Target, DUF19 domain-containing protein from Candidatus Diapherotrites archaeon (possibly one domain of it): MLQTQSYAYCEAMDNYDDQDACYRGLNLAACDLLPKDKVSFADVTQEDCYFAVARTREDASLCGKMKEGDGCYDRMAFELMDESLCDKIKDASEWRSLRGSCYIALAAAKKDFGLCTRAGFPEEKLRWGEFLFKKSSCYGLLVHDADTCRGLKEVVEQEACLAGLVPSTRDVSLCEGLTNAEIRDFCFLVCLDCK
Starting design, an 89-residue minibinder and the first parent: MEELFKIFVRMLEAIEELTAKVKARTDNPKFKERVEPKLTIYLFEVAAVFLSVLKEPGKDPEEAARELEKIMREMAKEFYDFVIRRYRR

Backbone model:
């Protein structure tokens, strides 16, 4: 007689291969017993469970069985290095574009700037901060040269690109020269360890 | 505003420190390949969210502060659970 394994039982296993075999065998009904949202940092959710099963079965379509599967798709896209899964993210958040984050992560991991151009929604839908996040992340992760940034056609692009170089260069002078007040604020904010 | 900035700094420093400790102990080659770009993305996204919430017109400053702290804590948990924990193996 087979006993239904819980997600918590799999999580408690010490051996990672056994743990993955445990996840692969879970009935998805076990995932539906978990809360949808975290109450505390240590909580596990339905998304954690669906991702564990989808990952170990190598089957991203299982994310589609969730009512709110955006996080599952984001995690599977990054796990499988498959940007087509970013397109399945619906994005309901007021402050963040998870689809954009999904594409940028893959652009960086694949070293493929073309995925940065797919990261955007229509510009009129983006909050100002989202525009900066998208541009600075792509430039900072894939462009390594301030002269390349200064060669861009638009000043706002030049300055977003320069701000994107700050974490890797730790060069606060890149922020001090910026003329757009909002990009400058962003630049100093990400320059926490600059000396 | 100063309290929120301190929370922002502490959360980023905690994530960077934890990432460095895990990096020092793991042999997983995917850790370097996948975690380091995600840390940069996390930093930029958190900074963008921080500024967007603080500059939202007409928002009560105390309400904005509570909302921002909640969002930043959720993002830190997401980064730990989805990135660090996944690839430390």
């Amino acid at each position: 007689m087979l006993q239904t394994q819980s997600y918590a039982y799999c999580e408690a296993m010490d051996n990672y291969d056994d743990q993955d075999a445990c996840y692969r065998g879970l009935n998805l009904a076990a995932c539906d017993l978990l809360p949808k949202d975290k109450v505390s940092f240590a909580d596990v959710t339905q998304e954690d469970c669906y991702f564990a099963v989808a990952r170990t079965r190598e089957d991203a379509s299982l994310c589609g069985k969730m009512k709110e599967g955006d996080g599952c798709y984001d995690r599977m896209a990054f796990e499988l290095m498959d940007e087509s899964l970013c397109d399945k993210i619906k994005d309901a958040s007021e402050w963040r574009s998870l689809r954009g984050s999904c594409y940028i992560a893959l652009a960086a991991a694949k070293k493929d700037f073309g995925l940065c151009t797919r990261a955007g929604f229509p510009e009129e839908k983006l909050r100002w901060g989202e525009f900066l996040f998208k541009k600075s992340s792509c430039y900072g992760l894939l462009v390594h040269d301030a002269d390349t940034c200064r060669g861009l056609k638009e000043v706002v692009e030049q300055e977003a690109c320069l701000a994107g170089l700050v974490p890797s260069t730790r060069d606060v002078s890149l922020c001090e020269g910026l003329t757009n007040a909002e990009i400058r604020d962003f630049c100093f904010l990400v320059c926490l360890d600059c000396k | 505003m100063e309290e929120l900035f301190k929370i922002f700094v502490r959360m980023l420093e905690a994530i960077e420190e934890l990432t460095a400790k895990v990096k020092a102990r793991t042999d997983n080659p995917k850790f370097k390949e996948r975690v380091e770009p995600k840390l940069t993305i996390y930093l930029f996204e958190v900074a963008a969210v921080f500024l967007s919430v603080l500059k939202e017109p007409g928002k009560d400053p105390e309400e904005a502060a509570r909302e921002l702290e909640k969002i930043m804590r959720e993002m830190a948990k997401e980064f730990y659970d989805f990135v660090i924990r996944r690839y430390r193996r």

Every structure and every effect on binding described here is computed, not measured: a plausible prediction that no experiment has confirmed.

## Variant 1: Glu33 to Arg

Comment on whether Glu33 to Arg favours or disfavours binding to the target. Glu33 lies in the first half of the binder's helix 2 and, in the parent, has no steady contact with the target. The substitution swaps a negative side chain for a longer, positive one.

Prediction: It disfavours binding, and the parent stays as it is. Arg33 only comes near the target's Phe78 and Met81, without settling on either. Elsewhere, the binder's Arg86 gains a salt bridge with the target's Asp20, yet the variant is still expected to bind less well. These contacts do not explain the loss.

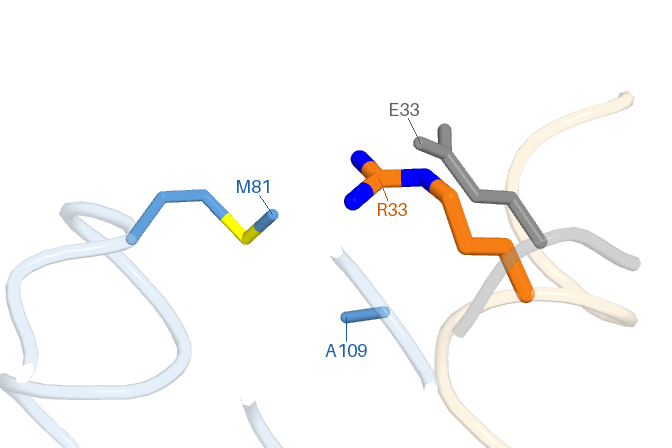
Close-up of Glu33 to Arg, with the old side chain in grey, the new one in orange and the target's residues, including Met81 and Ala109, in blue. Only one of the repeated predictions is pictured each time, with dashes for its possible hydrogen bonds; the discussion ignores those that don't recur across predictions.

## Variant 2: Lys55 to Tyr

Explain what Lys55 to Tyr does to the binding of the binder. Lys55 sits at the end of helix 2, where its positive charge forms a salt bridge with the target's Asp185. The substitution replaces a flexible charged chain with an aromatic ring carrying a hydroxyl group.

Prediction: It enhances binding, and Tyr55 is carried forward into the new parent. In the model, Tyr55 lies against the target's Trp128 and keeps a hydrogen bond to Asp185. A likely reason is that tyrosine offers an aromatic surface to the tryptophan while still satisfying the aspartate. The binder also shifts on the target, so the local contacts may not be the whole story.

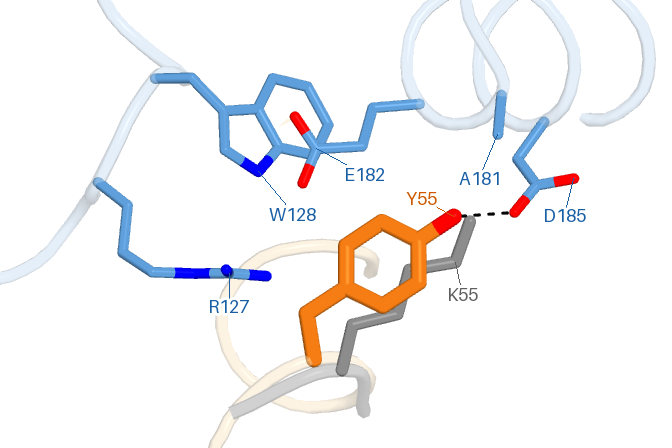
Close-up of Lys55 to Tyr, with the old binder laid onto the new pose, beside the target's Trp128, Glu182 and Asp185.

## Variant 3: Ala48 to Pro

Does Ala48 to Pro make this binder stickier to the target? Ala48 is in the middle of helix 2, a small residue resting on the target's Gly129. Proline is somewhat larger, and its ring is closed onto its own backbone.

Prediction: No, far less sticky, so the parent is unchanged. Pro48 touches the target's Phe133 instead of Gly129, and the whole binder moves. The probable cause is the backbone: proline cannot supply the usual helix hydrogen bond and tends to kink or break a helix when placed mid-way along it. Helix 2 supplies much of the modelled interface, so damage there would be costly.

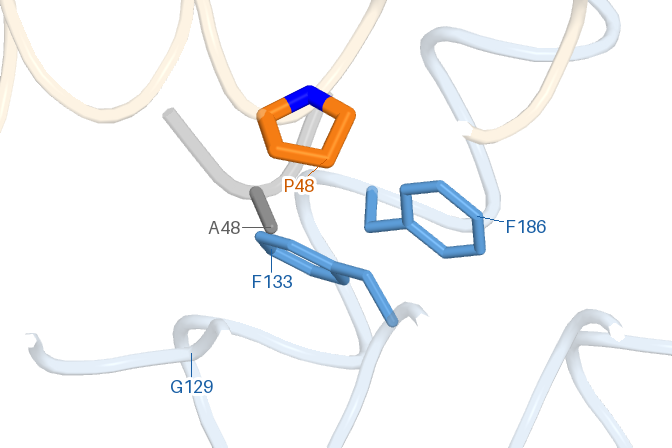
Close-up of Ala48 to Pro, with the target's Gly129, Phe133 and Phe186.

## Variant 4: Pro37 to Ile

Comment on whether Pro37 to Ile favours or disfavours binding to the target. Pro37 is in the first half of helix 2 and touches the target's Leu141. The substitution puts a longer, branched, greasy side chain in its place.

Prediction: It favours binding, and Ile37 joins Tyr55 in the parent. Ile37 keeps Leu141 and also reaches the target's Ala105, Ala108 and Ala109. The gain plausibly comes from burying more greasy surface against these small alanines. The binder shifts as well, and its Glu33 now forms a salt bridge with the target's Lys111, which may contribute.

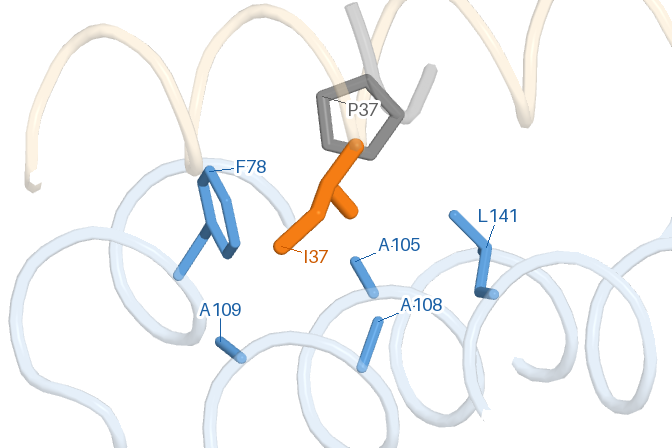
Close-up of Pro37 to Ile, with the target's Phe78, Ala105, Ala108, Ala109 and Leu141.

## Variant 5: Glu67 to Asp

Explain what Glu67 to Asp does to the binding of the binder. Glu67 is on helix 3, lying against the target's Trp95 and Arg96. The substitution keeps the negative charge but shortens the side chain by one carbon.

Prediction: It impairs binding, and the parent keeps Glu67. Asp67 still touches Trp95 and gains a hydrogen bond to it, but it loses Arg96 and sits close to the target's Glu94, another negative charge. Repulsion from Glu94 and the lost contact with Arg96 are a reasonable explanation. Nearby binder residues Glu56, Lys59 and Glu63 lose contacts too.

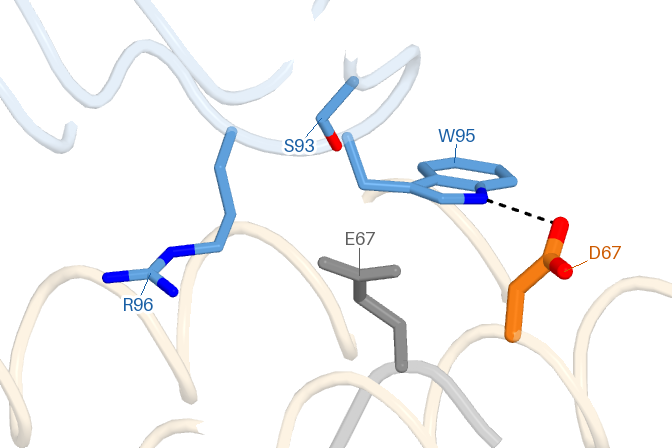
Close-up of Glu67 to Asp, with the target's Ser93, Trp95 and Arg96.

## Variant 6: Arg34 to Leu

Does Arg34 to Leu make this binder stickier to the target? Arg34, in the first half of helix 2, lays its long side chain against the target's Phe78. Leucine is shorter, uncharged and greasier.

Prediction: No, less sticky, and the parent is kept. Leu34 still touches Phe78 and adds the target's Arg75, so its own contacts do not account for the drop. The binder shifts, and its Glu33 loses the salt bridge with the target's Lys111, but whether that matters is unclear.

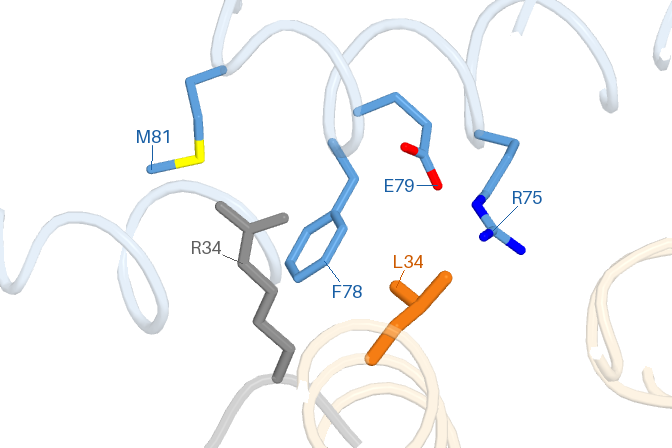
Close-up of Arg34 to Leu, with the target's Arg75, Phe78, Glu79 and Met81.

## Variant 7: Phe44 to Leu

Comment on whether Phe44 to Leu favours or disfavours binding to the target. Phe44, in the middle of helix 2, is deeply engaged: it touches the target's Phe133, Ser136, Ser137, Gly164, Pro167, Phe186 and Val190. The substitution trades its ring for a smaller greasy side chain.

Prediction: It does neither, and the parent keeps Phe44. Leu44 holds every one of those contacts except Gly164. This pocket seems to need a sizeable greasy side chain more than it needs an aromatic one.

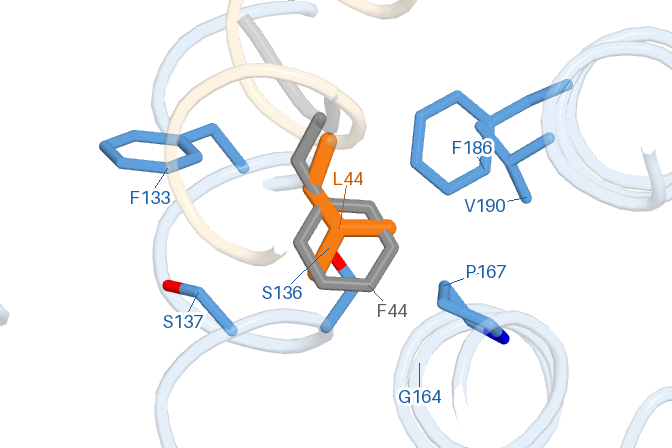
Close-up of Phe44 to Leu, with the target's Phe133, Ser136, Ser137, Gly164, Pro167, Phe186 and Val190.

## Variant 8: Ile41 to Phe

Explain what Ile41 to Phe does to the binding of the binder. Ile41, one helical turn after Ile37, nestles among the target's Ile104, Ala105, Phe133 and Leu141. Phenylalanine is also greasy, but bulkier.

Prediction: It impairs binding severely, and the parent retains Ile41. Phe41 keeps Ile104 and Phe133, picks up Ser101, Phe121 and Ser137, and gives up Ala105 and Leu141. The binder shifts, and Ile37 loses its contact with Ala108. The likeliest reading is that the ring is too large for a space that suits isoleucine.

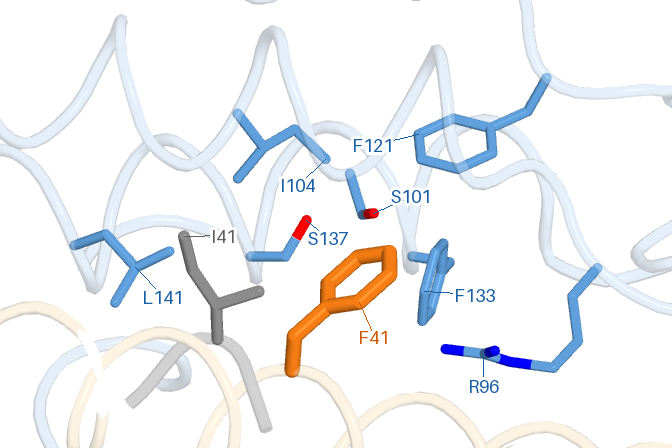
Close-up of Ile41 to Phe, with target residues including Ser101, Ile104, Phe121, Phe133 and Leu141.

## Variant 9: Tyr55 to Arg

Does Tyr55 to Arg make this binder stickier to the target? Tyr55, at the end of helix 2, touches the target's Trp128 and Glu182 and hydrogen-bonds to Asp185. The substitution brings back a positive charge at this position, on a longer side chain than tyrosine's.

Prediction: About equally sticky, so the parent keeps Tyr55. Arg55 still lies against Trp128 and forms a salt bridge with Asp185, though it loses Glu182. Both side chains can cover the tryptophan and satisfy the aspartate, which may be why they come out level. The original Lys55 had the salt bridge without the Trp128 contact.

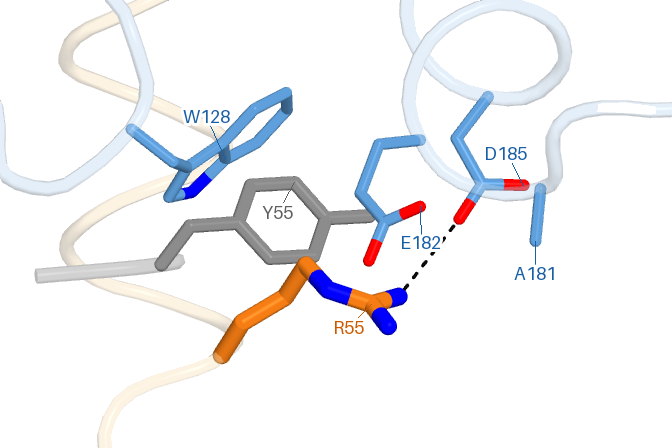
Close-up of Tyr55 to Arg, with the target's Trp128, Ala181, Glu182 and Asp185.

## Variant 10: Phe82 to Met

Comment on whether Phe82 to Met favours or disfavours binding to the target. Phe82 is on helix 3, with its ring against the target's Phe78. Methionine is greasy too, but flexible and not aromatic.

Prediction: It does neither, and the parent does not change. Met82 loses Phe78 and only grazes the target's Gly71 and Leu98. As the binder shifts, its Lys30 takes up contact with Phe78, which may help offset the loss.

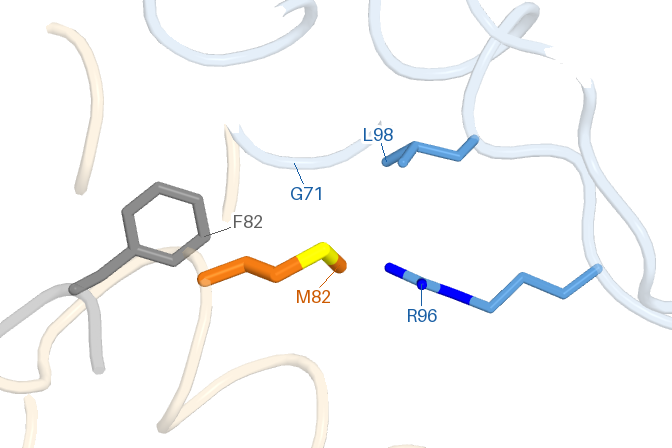
Close-up of Phe82 to Met, with the old binder laid onto the new pose, near the target's Gly71, Arg96 and Leu98.

## Variant 11: Arg88 to Gln

Explain what Arg88 to Gln does to the binding of the binder. Arg88 is in the loop at the binder's C-terminal end, where it touches and hydrogen-bonds to the target's Tyr16. Glutamine is shorter and uncharged.

Prediction: It leaves binding unchanged, and the parent keeps Arg88. Gln88 makes no steady contact with the target, but the binder's next residue, Arg89, moves against Tyr16. One arginine probably stands in for the other.

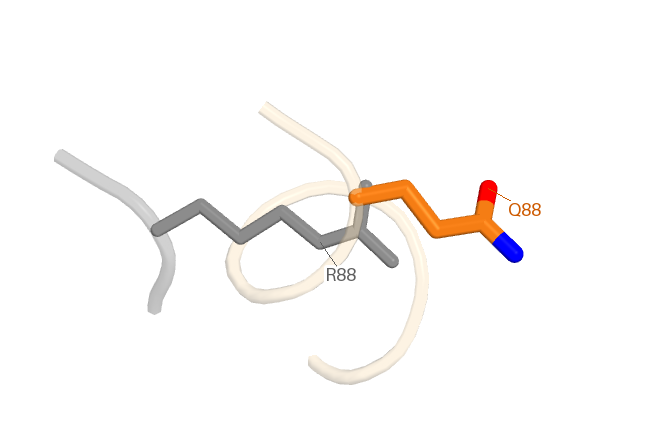
Close-up of Arg88 to Gln, with the old binder laid onto the new pose.

## Variant 12: Glu74 to Asn

Does Glu74 to Asn make this binder stickier to the target? Glu74, on helix 3, forms a salt bridge with the target's Arg96. Asparagine is shorter and has no charge.

Prediction: No, less sticky, and the parent holds on to Glu74. Asn74 stays near Arg96 but makes no firm contact. The natural inference is that a neutral side chain cannot replace the salt bridge.

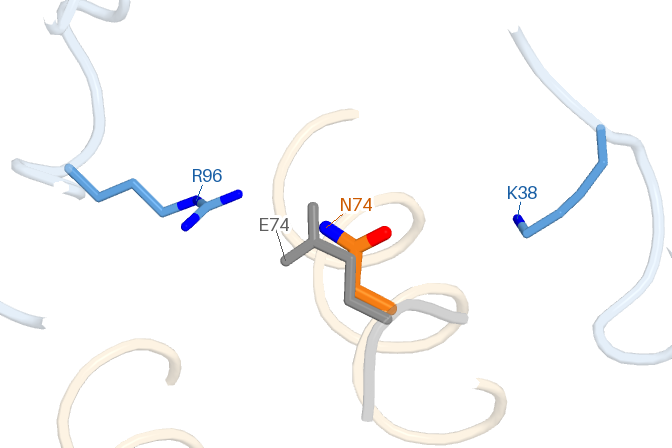
Close-up of Glu74 to Asn, with the target's Lys38 and Arg96.

## Variant 13: Ala64 to Thr

Comment on whether Ala64 to Thr favours or disfavours binding to the target. Ala64 is near the start of helix 3 and sits against the target's Trp95. Threonine adds a little bulk and a hydroxyl group.

Prediction: It disfavours binding, and the parent keeps Ala64. Thr64 still touches Trp95, so the direct contact survives. Around it, however, the binder's Glu56 and Lys59 lose hydrogen bonds to the target's backbone at Gly129 and Glu94. Perhaps the extra bulk crowds a close fit.

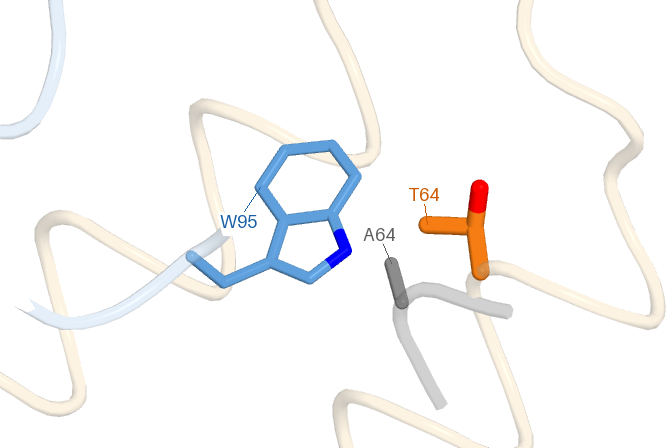
Close-up of Ala64 to Thr, with the old binder laid onto the new pose, beside the target's Trp95.

## Variant 14: Glu56 to Trp

Explain what Glu56 to Trp does to the binding of the binder. Glu56 is in the loop after helix 2; it touches the target's Trp128, and its side chain hydrogen-bonds to the backbone of Gly129. The substitution installs a large aromatic side chain.

Prediction: It leaves binding unchanged, and the parent stands. Trp56 gives up both contacts and lies against the target's Arg127 instead. One set of interactions appears to pay for the other.

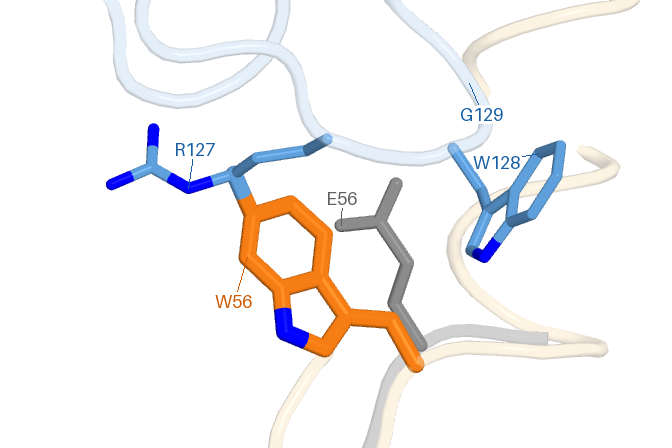
Close-up of Glu56 to Trp, with the target's Arg127, Trp128 and Gly129.

## Variant 15: Arg73 to Trp

Does Arg73 to Trp make this binder stickier to the target? Arg73, on helix 3, rests against the target's Lys38 and Phe41. Tryptophan is bulky, aromatic and less flexible.

Prediction: No, less sticky, and the parent keeps Arg73. Trp73 finds no steady contact with the target, and the binder shifts. Its stiffer side chain may simply be unable to settle where arginine's flexible one can.

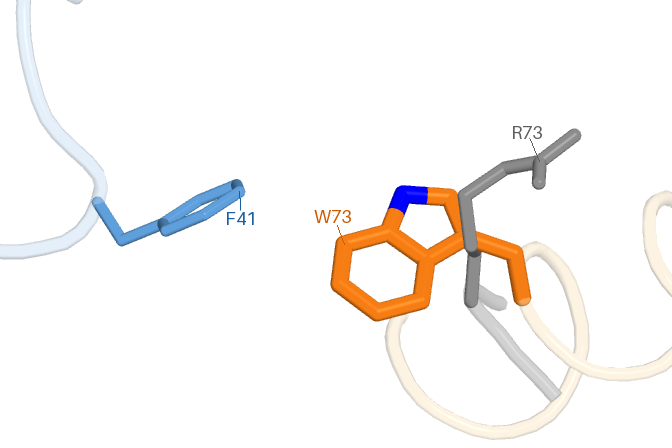
Close-up of Arg73 to Trp, with the old binder laid onto the new pose, beside the target's Phe41.

## Variant 16: Asp81 to Glu

Comment on whether Asp81 to Glu favours or disfavours binding to the target. Asp81, on helix 3, only comes near the target's Phe51 and Arg75. The substitution keeps the charge and lengthens the side chain.

Prediction: It does neither, and the parent remains. Glu81 reaches the target's Lys38 and forms a salt bridge with it. But the binder shifts, and Glu33 loses its own salt bridge with Lys111, so the gain may be cancelled.

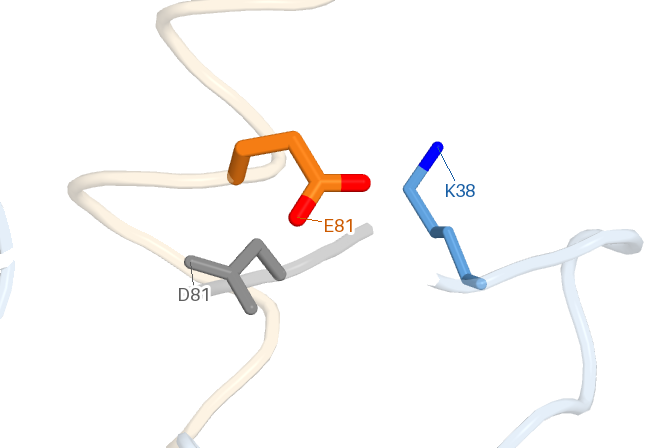
Close-up of Asp81 to Glu, with the old binder laid onto the new pose, beside the target's Lys38.

## The best design and what the target wants

The best predicted design is the parent that carries two substitutions, Lys55 to Tyr and Pro37 to Ile: MEELFKIFVRMLEAIEELTAKVKARTDNPKFKERVEIKLTIYLFEVAAVFLSVLYEPGKDPEEAARELEKIMREMAKEFYDFVIRRYRR

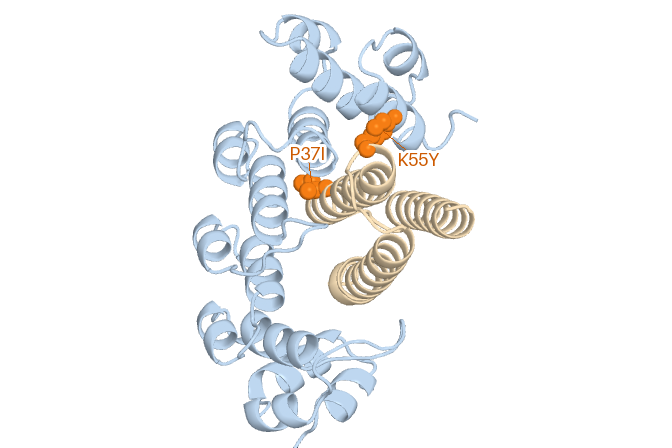
The whole final complex, with the target in pale blue, the binder in pale orange and the side chains that differ from the start as orange spheres.

The predictions favor a binder whose helix 2 carries a greasy face. Position 37 does better with isoleucine than proline, near the target's alanines and Leu141. Position 41 suits isoleucine, not the bulkier phenylalanine. Position 44 accepts phenylalanine or leucine, and position 48 should stay small and free of proline. At position 55, tyrosine or arginine can cover Trp128 and still engage Asp185.

Helix 3 works more through charge and close fit. Glutamate is favored at 74, opposite Arg96, and at 67, where shorter aspartate does worse. Alanine at 64 and arginine at 73 are also preferred to the alternatives tried. On helix 2, keep Glu33 and Arg34, though the reasons there are less clear.

Positions 56, 81, 82 and 88 tolerate the changes tried, so they look less decisive. Avoid breaking helix 2, crowding its greasy face or removing the negative charge that meets Arg96. Because the binder often shifts when one residue changes, these lessons are guides to test, not rules.